The surface this binder covered was a stretch of beta strands with loops at its edges. The target was an XVIPCD domain-containing protein from Xanthomonadaceae, possibly just one domain of it, and the binder was an antibody Fv. All the structures and outcomes here came from prediction, not measurement, and real binding may differ.

Here is the target: MPGREHPLFEQAMRGLDKLGPEAGGYRNDDEKERIAGALALSAQESTPPLKEIHDVVASKVNGNLFAVWTNPGNNMDMMHTNVDKAQAVNQPLPDSLARLDVAAQNNAQQQDQDQQQAQNRNASAARMA

And here is the starting antibody: VH: EVQLVESGGGLVQPGGSLRLSCAASGFFLEIFDTHWVRQAPGKGLEWVSAIENLDDTTYYADSVKGRFTISRDNSKNTLYLQMNSLRAEDTAVYYCARSTFRSSGSSNIILVWGQGTLVTVSS VL: DIQMTQSPSSLSASVGDRVTITCQASQDISNYLNWYQQKPGKAPKLLIYDADKLQTGVPSRFSGSGSGTDFTFTISSLQPEDIATYYCQQGLEYPVTFGQGTKVEIK

Folding the sequences together gives this model.
């Protein structure tokens, strides 16, 4: 299924594995994947988007799960987002993955454009040289 | 954009009460250990109280235990300090502060500070 | 509770001098020792964490060393903007405790 290879989804899955089923709010792999999809999508749709998910943590006093990125070079530079466990476990995985897949396609198109511009500059420089 | 802003300081008589607030922006208070630290005029820093991340466990300095109560309202992203039975020695600038993420199992490194709010306890 | 003792309580030095402040914990705190700078009328600012790690954006003339109970904070070449009070803080356990501070002035 497209979107499963997205780094944010894989990182959310690893974070939920470390957190465990009780704190993570999942009873099986299907629920875990739904929550991971919701977390990854929330991270991508944040303003600004999270670059990575380094940790997944759960509130002990409410239904919140948090995805956290910490800049390794600056402890003050953090980004985070949250989902509600009950909502996340009911968010269909295909919907989350489809929205992540759109972002992956956009990023690939931008990288292709950047590479094409670099190749065009190199070709122009050789011709002028 | 990561910011803590204290409010609620003022002049109060001995034996009185005051509630300080600390509004956080740019991060969720809930995922960090958060603190009150005070500084009497011309004196050093004195840690007052903390509430643990993700867990409502609270800690207090002996000088305030039983008189002060720290709390956090996650829906408002606001930290509070309820100060009762105030004494002249409680006169200080009160800072709201936040530790780095993942202070559990590692040192409490207090990273983000507000500007402080002045509490004066005087007749 | 862990008591933190700073020395000296104040000092005066010339621009360019090496400045050394010490901090002693009443019990072993491993490397869980942080250093803060506070200028008049301002909140403290973290300079050094975990004994010897420089916080991002802090000039390299600031450094820290030590472990266990004895810790040292150094300014290799004092600058006019370094006039401030400096505090150590142990982060091993609650209650969190600070040293009493060291006021640094220019001669």
């Amino acid at each position: 299924m497209p979107g499963r290879e997205h780094p944010l989804f894989e990182q959310a899955m690893r974070g939920l594995d470390k957190l465990g089923p009780e704190a993570g709010g999942y009873r099986n792999d299907d629920e875990k994947e739904r929550i991971a999809g919701a977390l990854a999508l929330s991270a991508q749709e944040s303003t600004p988007p999270l670059k990575e998910i380094h940790d997944v943590v759960a509130s002990k006093v409410n239904g919140n799960l948090f995805a956290v990125w910490t800049n390794p070079g600056n402890n003050m530079d953090m980004m985070h987002t949250n989902v509600d466990k009950a909502q996340a476990v009911n968010q269909p995985l295909p919907d989350s993955l489809a929205r992540l897949d759109v972002a992956a396609q956009n990023n690939a198109q931008q990288q292709d454009q950047d590479q094409q511009q670099a190749q065009n500059r190199n070709a122009s420089a050789a011709r002028m040289a | 954009e990561v910011q803590l802003v204290e409010s609620g300081g003022g002049l109060v008589q001995p034996g009185g009460s005051l509630r300080l607030s600390c509004a956080a922006s740019g991060f969720f208070l809930e995922i960090f250990d958060t603190h009150w630290v005070r500084q009497a005029p011309g004196k050093g820093l004195e840690w007052v109280s903390a509430i643990e991340n993700l867990d409502d466990t609270t800690y207090y300095a002996d000088s305030v235990k039983g008189r002060f109560t720290i709390s956090r309202d996650n829906s408002k992203n606001t930290l509070y300090l309820q100060m009762n039975s105030l004494r002249a020695e409680d006169t200080a600038v009160y800072y709201c502060a936040r530790s780095t993420f993942r202070s559990s199992g590692s040192s409490n490194i207090i990273l983000v500070w507000g500007q402080g709010t002045l509490v004066t306890v005087s007749s | 509770d862990i008591q933190m003792t700073q020395s000296p309580s104040s000092l005066s030095a010339s621009v360019g001098d090496r400045v050394t402040i010490t901090c002693q914990a009443s019990q072993d705190i491993s490397n869980y020792l942080n250093w803060y700078q506070q200028k008049p009328g301002k909140a403290p600012k973290l300079l050094i964490y975990d004994a010897d790690k420089l916080q991002t954006g802090v000039p390299s003339r600031f450094s820290g060393s030590g472990s266990g109970t004895d810790f040292t904070f150094t300014i290799s070449s004092l600058q006019p903007e370094d006039i401030a009070t400096y505090y150590c803080q142990q982060g091993l356990e609650y209650p969190v405790t600070f040293g009493q501070g060291t006021k640094v002035e220019i001669k």

I'll mark antibody residues H: for heavy and L: for light, numbered sequentially along each chain. Residues without a prefix belong to the target.

At the start, the first heavy-chain loop, CDR-H1, lay across Phe66, Met78 and His80 on the strands. CDR-H2 covered Val57 through Val61, with a salt bridge from H:Asp55 to Lys60. CDR-H3 reached Val68, Met76 and Met78. Each trial was built on the best design so far, which I'll call the reference.

Trial 1 was H:T100E, in CDR-H3, and the predicted effect was beneficial. The threonine had only grazed Asn75, whereas glutamate lay against it and made a hydrogen bond, presumably because the longer side chain brought an acceptor within reach of the amide. H:Val2 also met Met76 and H:Ser103 bonded to the target's Asp55, though H:Glu30 lost its bond to Ser59. This became the reference.

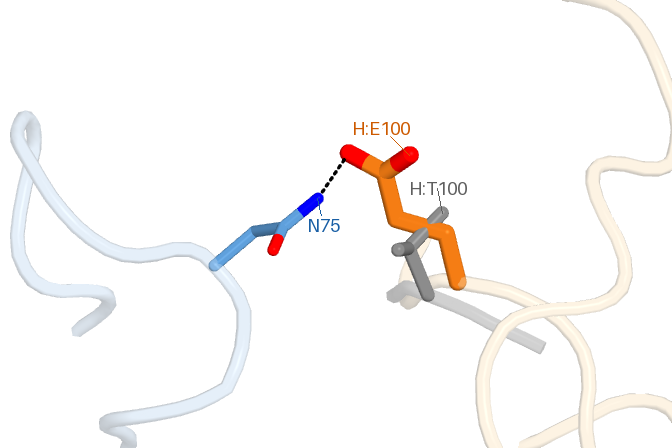
H:T100E beside Asn75, with the old side chain in gray, the new one in orange and the target in blue. The close-ups each come from a single predicted structure, whose polar contacts are dashed; only those that persist from model to model count as bonds in the text.

Trial 2 combined H:F32Y and H:L111I, and predicted binding weakened. In CDR-H1, tyrosine kept the phenylalanine's contact with Met78 and added packing and a hydrogen bond to His80, but the backbone bond from H:Phe28 to His80 disappeared. In CDR-H3, isoleucine held Met76 but lost the leucine's contact with Asn75. The new bond may simply have come at the expense of an old one. Neither replacement was kept.

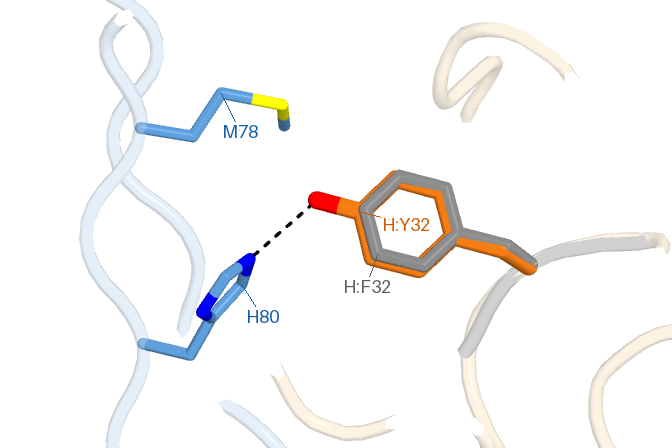
H:F32Y with Met78 and His80.

Trial 3, H:E100T with H:L111A, was expected to bind less avidly than the reference. Going back to threonine gave up the bond to Asn75. Alanine still touched Met76 but no longer Asn75, and H:Val2 left Met76, although H:Glu30 regained Ser59. Shortening both side chains probably left this target loop poorly covered, and the reference stood.

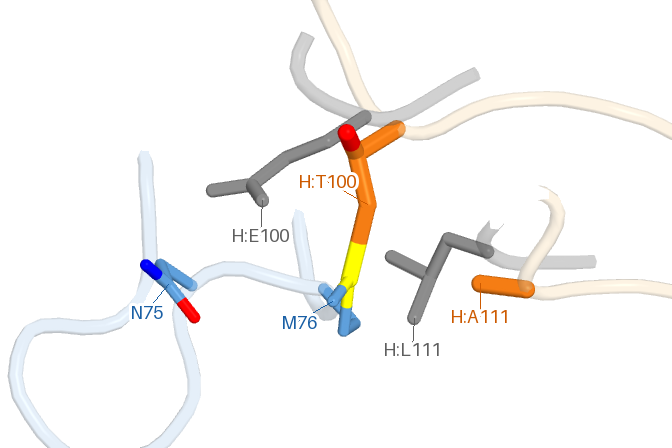
H:L111A and H:E100T near Asn75 and Met76.

Trial 4 paired H:F27R with H:F101V, which strongly disfavored binding in the model. Beforehand, H:Phe27 in CDR-H1 had merely brushed His80, while H:Phe101 in CDR-H3 rested on Val68, Met78 and the target's Asp55. Afterward, the antibody could not be placed reliably. Valine may have been too short to span that largely nonpolar patch, though the arginine could also have contributed. Both were dropped.

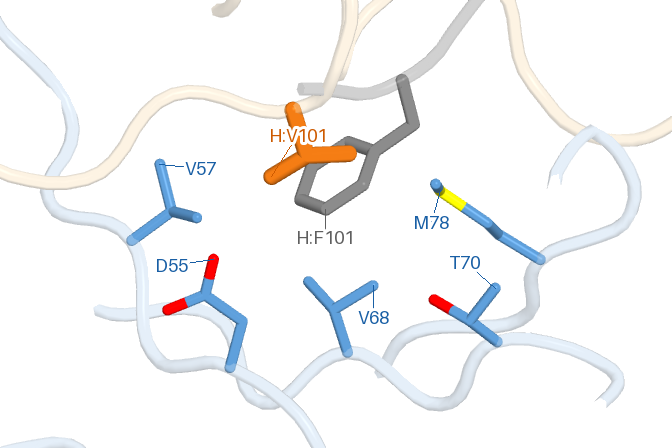
H:F101V with the target's Asp55, Val57, Val68, Thr70 and Met78.

For trial 5, H:F28H with H:I110F, the model indicated improved binding. Histidine in CDR-H1 kept the Phe66 contact and the backbone bond to His80, giving up the phenylalanine's packing on His80 and Thr81. Position H:110 in CDR-H3 made no lasting contact with either side chain. Elsewhere, H:Glu30 recovered Ser59, and H:Glu100 and H:Ile109 settled on Met76. Meanwhile H:Val2 left Met76, H:Phe101 left the target's Asp55, and H:Ser103 lost its bond there. The gain may have come from this resettling, but I can't credit either replacement alone. The pair entered the reference.

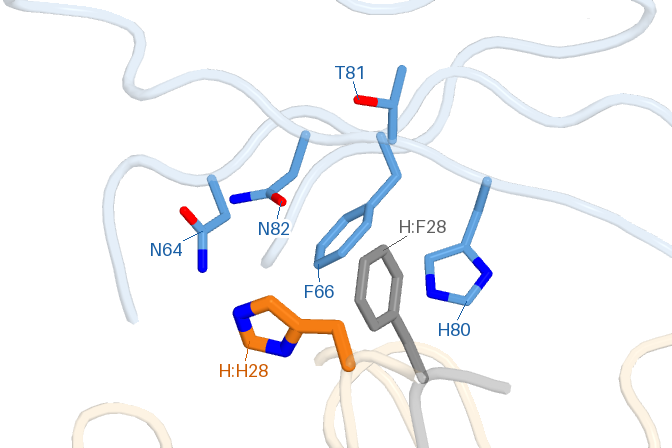
H:F28H among Asn64, Phe66, His80, Thr81 and Asn82.

The trial 6 variant, H:E30R with H:I31M in CDR-H1, looked a much weaker binder in the prediction. H:Glu30 had been hydrogen-bonding to Ser59, Asn62 and Asn64 while lying against Phe66, and H:Ile31 had sat on Phe66 and His80. The variant had no dependable pose. Arginine offers donors where glutamate offered acceptors, and methionine is floppier than isoleucine, so either could have upset the fit. The reference was unchanged.

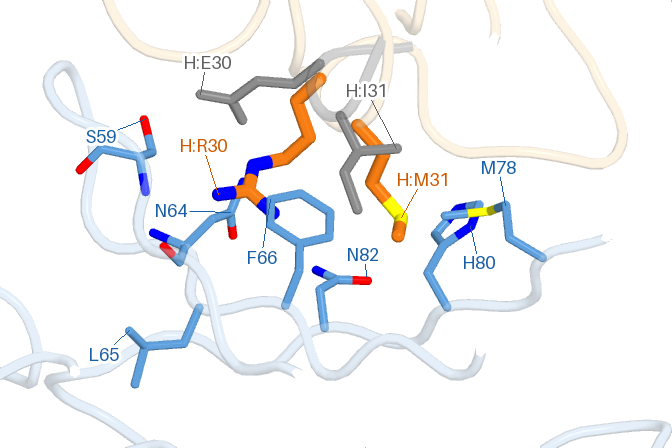
H:I31M and H:E30R laid onto the reference pose, near Ser59, Asn64, Phe66 and His80.

Trial 7 brought in H:L29I and H:S106D, and the computed effect was beneficial. Neither position, the first in CDR-H1 and the second in CDR-H3, touched the target consistently before or after, so the contacts did not explain the result. An influence on loop shape was one possibility. Both replacements were carried forward in a new reference.

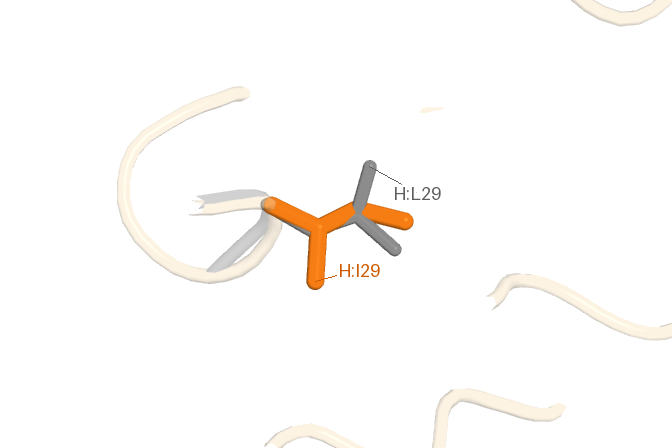
H:L29I, with no target residue close enough to be drawn.

Trial 8 was H:F32H with L:Y49I, and predicted binding fell below that of the reference. The smaller, more polar histidine hardly reached Met78, where phenylalanine had packed. In the light-chain framework, isoleucine touched Met76 just as tyrosine had. The thinner contact with Met78 was the visible loss, though the two effects were not separated. Neither was retained.

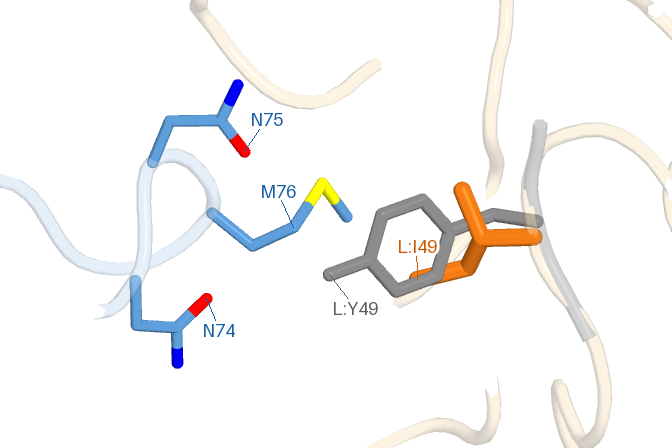
L:Y49I beside Asn74, Asn75 and Met76.

Trial 9, H:E100Q with H:F101V, was likely to bind far less avidly. By now H:Glu100 was resting on Met76, without its earlier bond to Asn75, and glutamine kept that contact. Valine, however, lost the phenylalanine's hold on both Val68 and Met78, and H:Arg102 came away from Asn75. Together with trial 4, this suggested a need for a large side chain at H:101, although valine was never tried alone. The reference stayed.

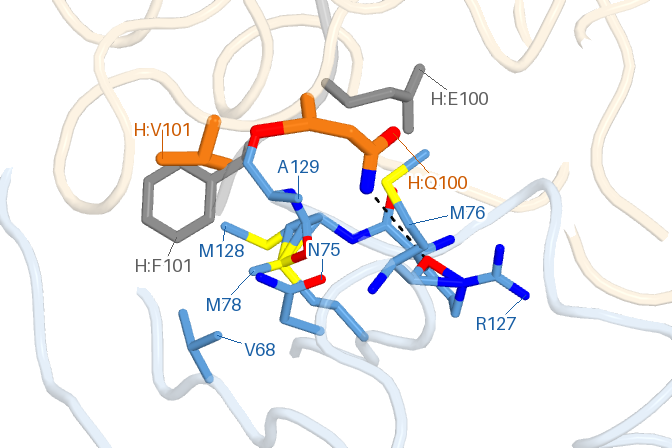
H:E100Q and H:F101V, with target residues including Val68, Asn75, Met76 and Met78.

In trial 10, H:E30P and H:L54V sharply disfavored modelled binding. H:Leu54 in CDR-H2 had nestled against Val57, Ala58, Ser59 and Phe66, its backbone bonded to that of Lys60. No trustworthy pose remained. Proline could not supply the glutamate's side-chain hydrogen bonds, and the shorter valine may have underfilled the leucine's place. The pair was discarded.

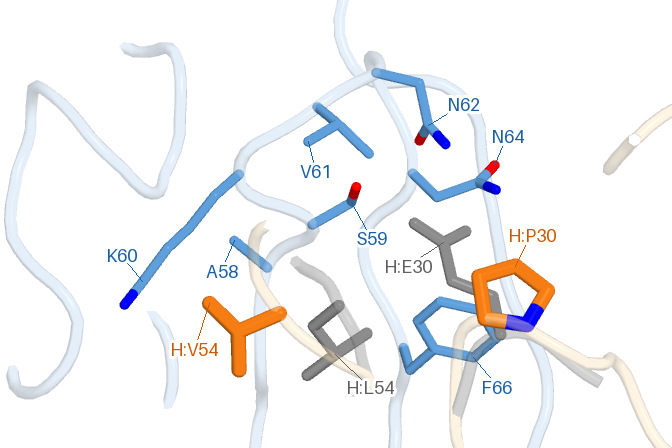
H:L54V and H:E30P laid onto the reference pose, near Ala58 through Asn62, Asn64 and Phe66.

For trial 11, H:E30N with H:S104T, the model pointed to severely impaired binding. The docking became uncertain, leaving no new contacts to read. H:Ser104 in CDR-H3 had only skimmed Asn75, so the likelier cause was asparagine, which is shorter than glutamate and uncharged, and so might not satisfy Ser59, Asn62 and Asn64 together. Neither replacement went forward.

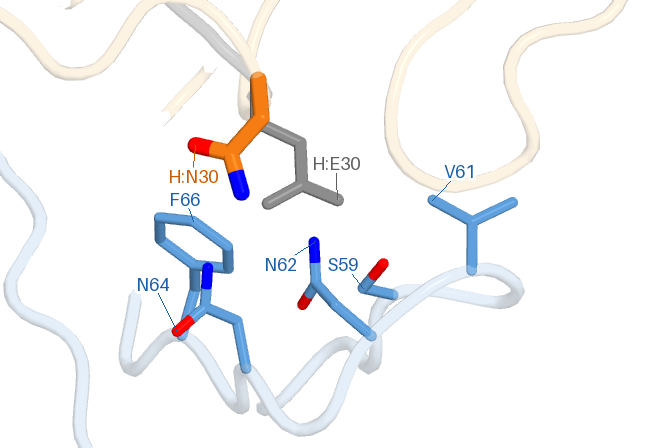
H:E30N laid onto the reference pose, with Ser59, Val61, Asn62, Asn64 and Phe66.

The trial 12 variant carried H:F32W alone and appeared, in the model, to be a far weaker binder. Phenylalanine had rested on Met78, but with tryptophan there was no convincing pose, perhaps because the double ring was too bulky. Since the tyrosine and histidine variants had also fallen short, the site seemed to suit a plain, nonpolar ring of moderate size. Phenylalanine stayed.

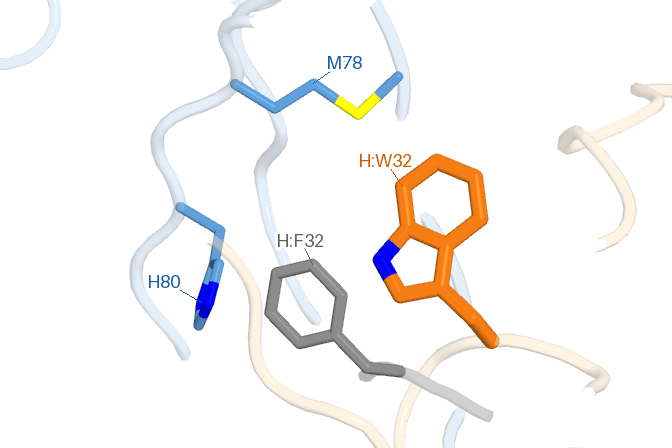
H:F32W next to Met78 and His80.

Trial 13 was H:E30Q on its own, and the predicted effect was strongly detrimental. Glutamine has nearly the shape of glutamate, yet the pose with bonds to Ser59, Asn62 and Asn64 gave way to no reliable placement. It removes the charge and turns an acceptor oxygen into a donor group. I would infer that the carboxylate itself mattered, which also fit the arginine, proline and asparagine variants. Glutamate stayed.

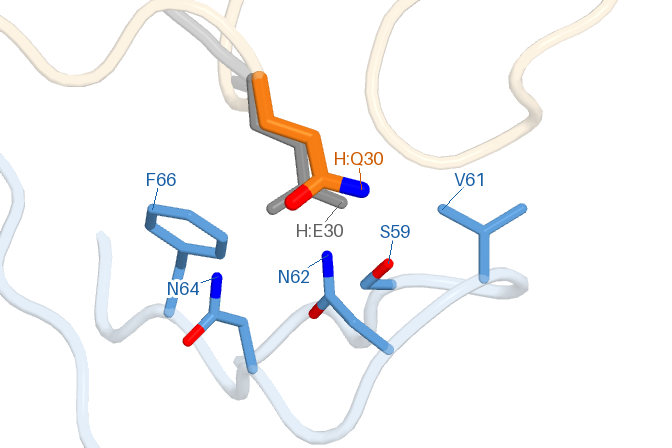
H:E30Q laid onto the reference pose, with Ser59, Val61, Asn62, Asn64 and Phe66.

Trial 14 combined H:I31L and H:L54F, and predicted binding weakened greatly. Both original side chains had leaned on Phe66, and the variant could not be docked with confidence. The replacements were still hydrophobic, so altered branching or extra bulk may have spoiled a close fit. Both were set aside.

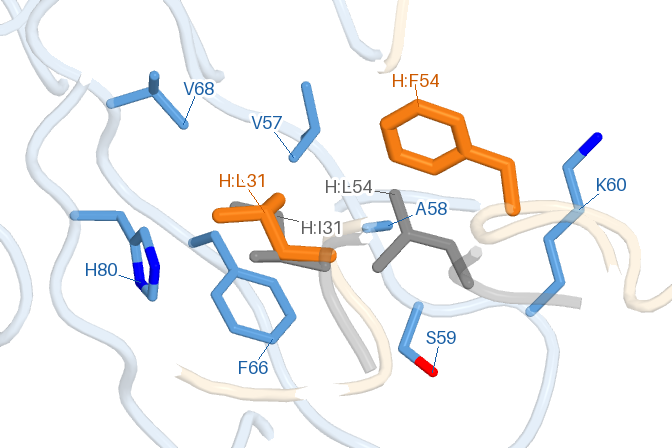
H:L54F and H:I31L, with target residues including Val57, Ser59, Phe66 and His80.

The best design overall was therefore the one from trial 7, carrying H:F28H, H:L29I, H:T100E, H:S106D and H:I110F. It was predicted to bind far better than the start, with a confidently modelled interface.

Here is its sequence: VH: EVQLVESGGGLVQPGGSLRLSCAASGFHIEIFDTHWVRQAPGKGLEWVSAIENLDDTTYYADSVKGRFTISRDNSKNTLYLQMNSLRAEDTAVYYCARSEFRSSGDSNIFLVWGQGTLVTVSS VL: DIQMTQSPSSLSASVGDRVTITCQASQDISNYLNWYQQKPGKAPKLLIYDADKLQTGVPSRFSGSGSGTDFTFTISSLQPEDIATYYCQQGLEYPVTFGQGTKVEIK

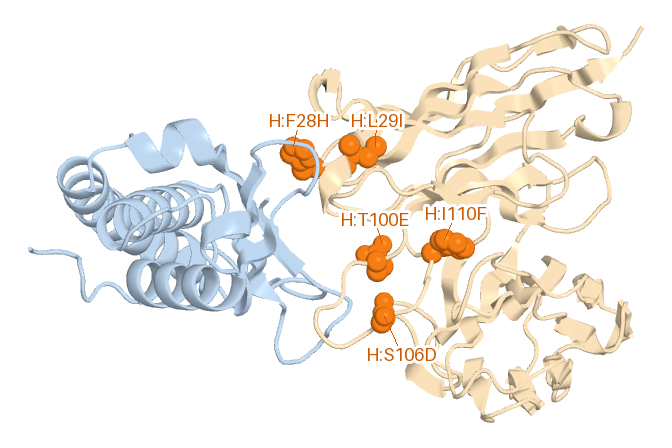
The final complex, with the target in pale blue, the binder in pale orange and side chains that differ from the start as orange spheres.

So what did this target want? The predictions favored a carboxylate at H:30, facing Ser59, Asn62 and Asn64, and a phenylalanine at H:32, against Met78. With less certainty, because these positions were only changed in pairs, they favored a large nonpolar ring at H:101 over Val68 and Met78, and isoleucine at H:31 and leucine at H:54 around Phe66. Glutamate was preferred to threonine at H:100, beside Asn75 and Met76. The best model also kept the backbone bond from H:His28 to His80, the salt bridge from H:Asp55 to Lys60, and a cover of CDR-H3 side chains and L:Tyr49 over Met76.

The predictions argued against removing the charge at H:30, making H:32 bulkier or more polar, shrinking H:101, and reshaping the side chains around Phe66 at H:31 and H:54. In this core, even conservative replacements went with large predicted losses, while the gains came from changes around its edges.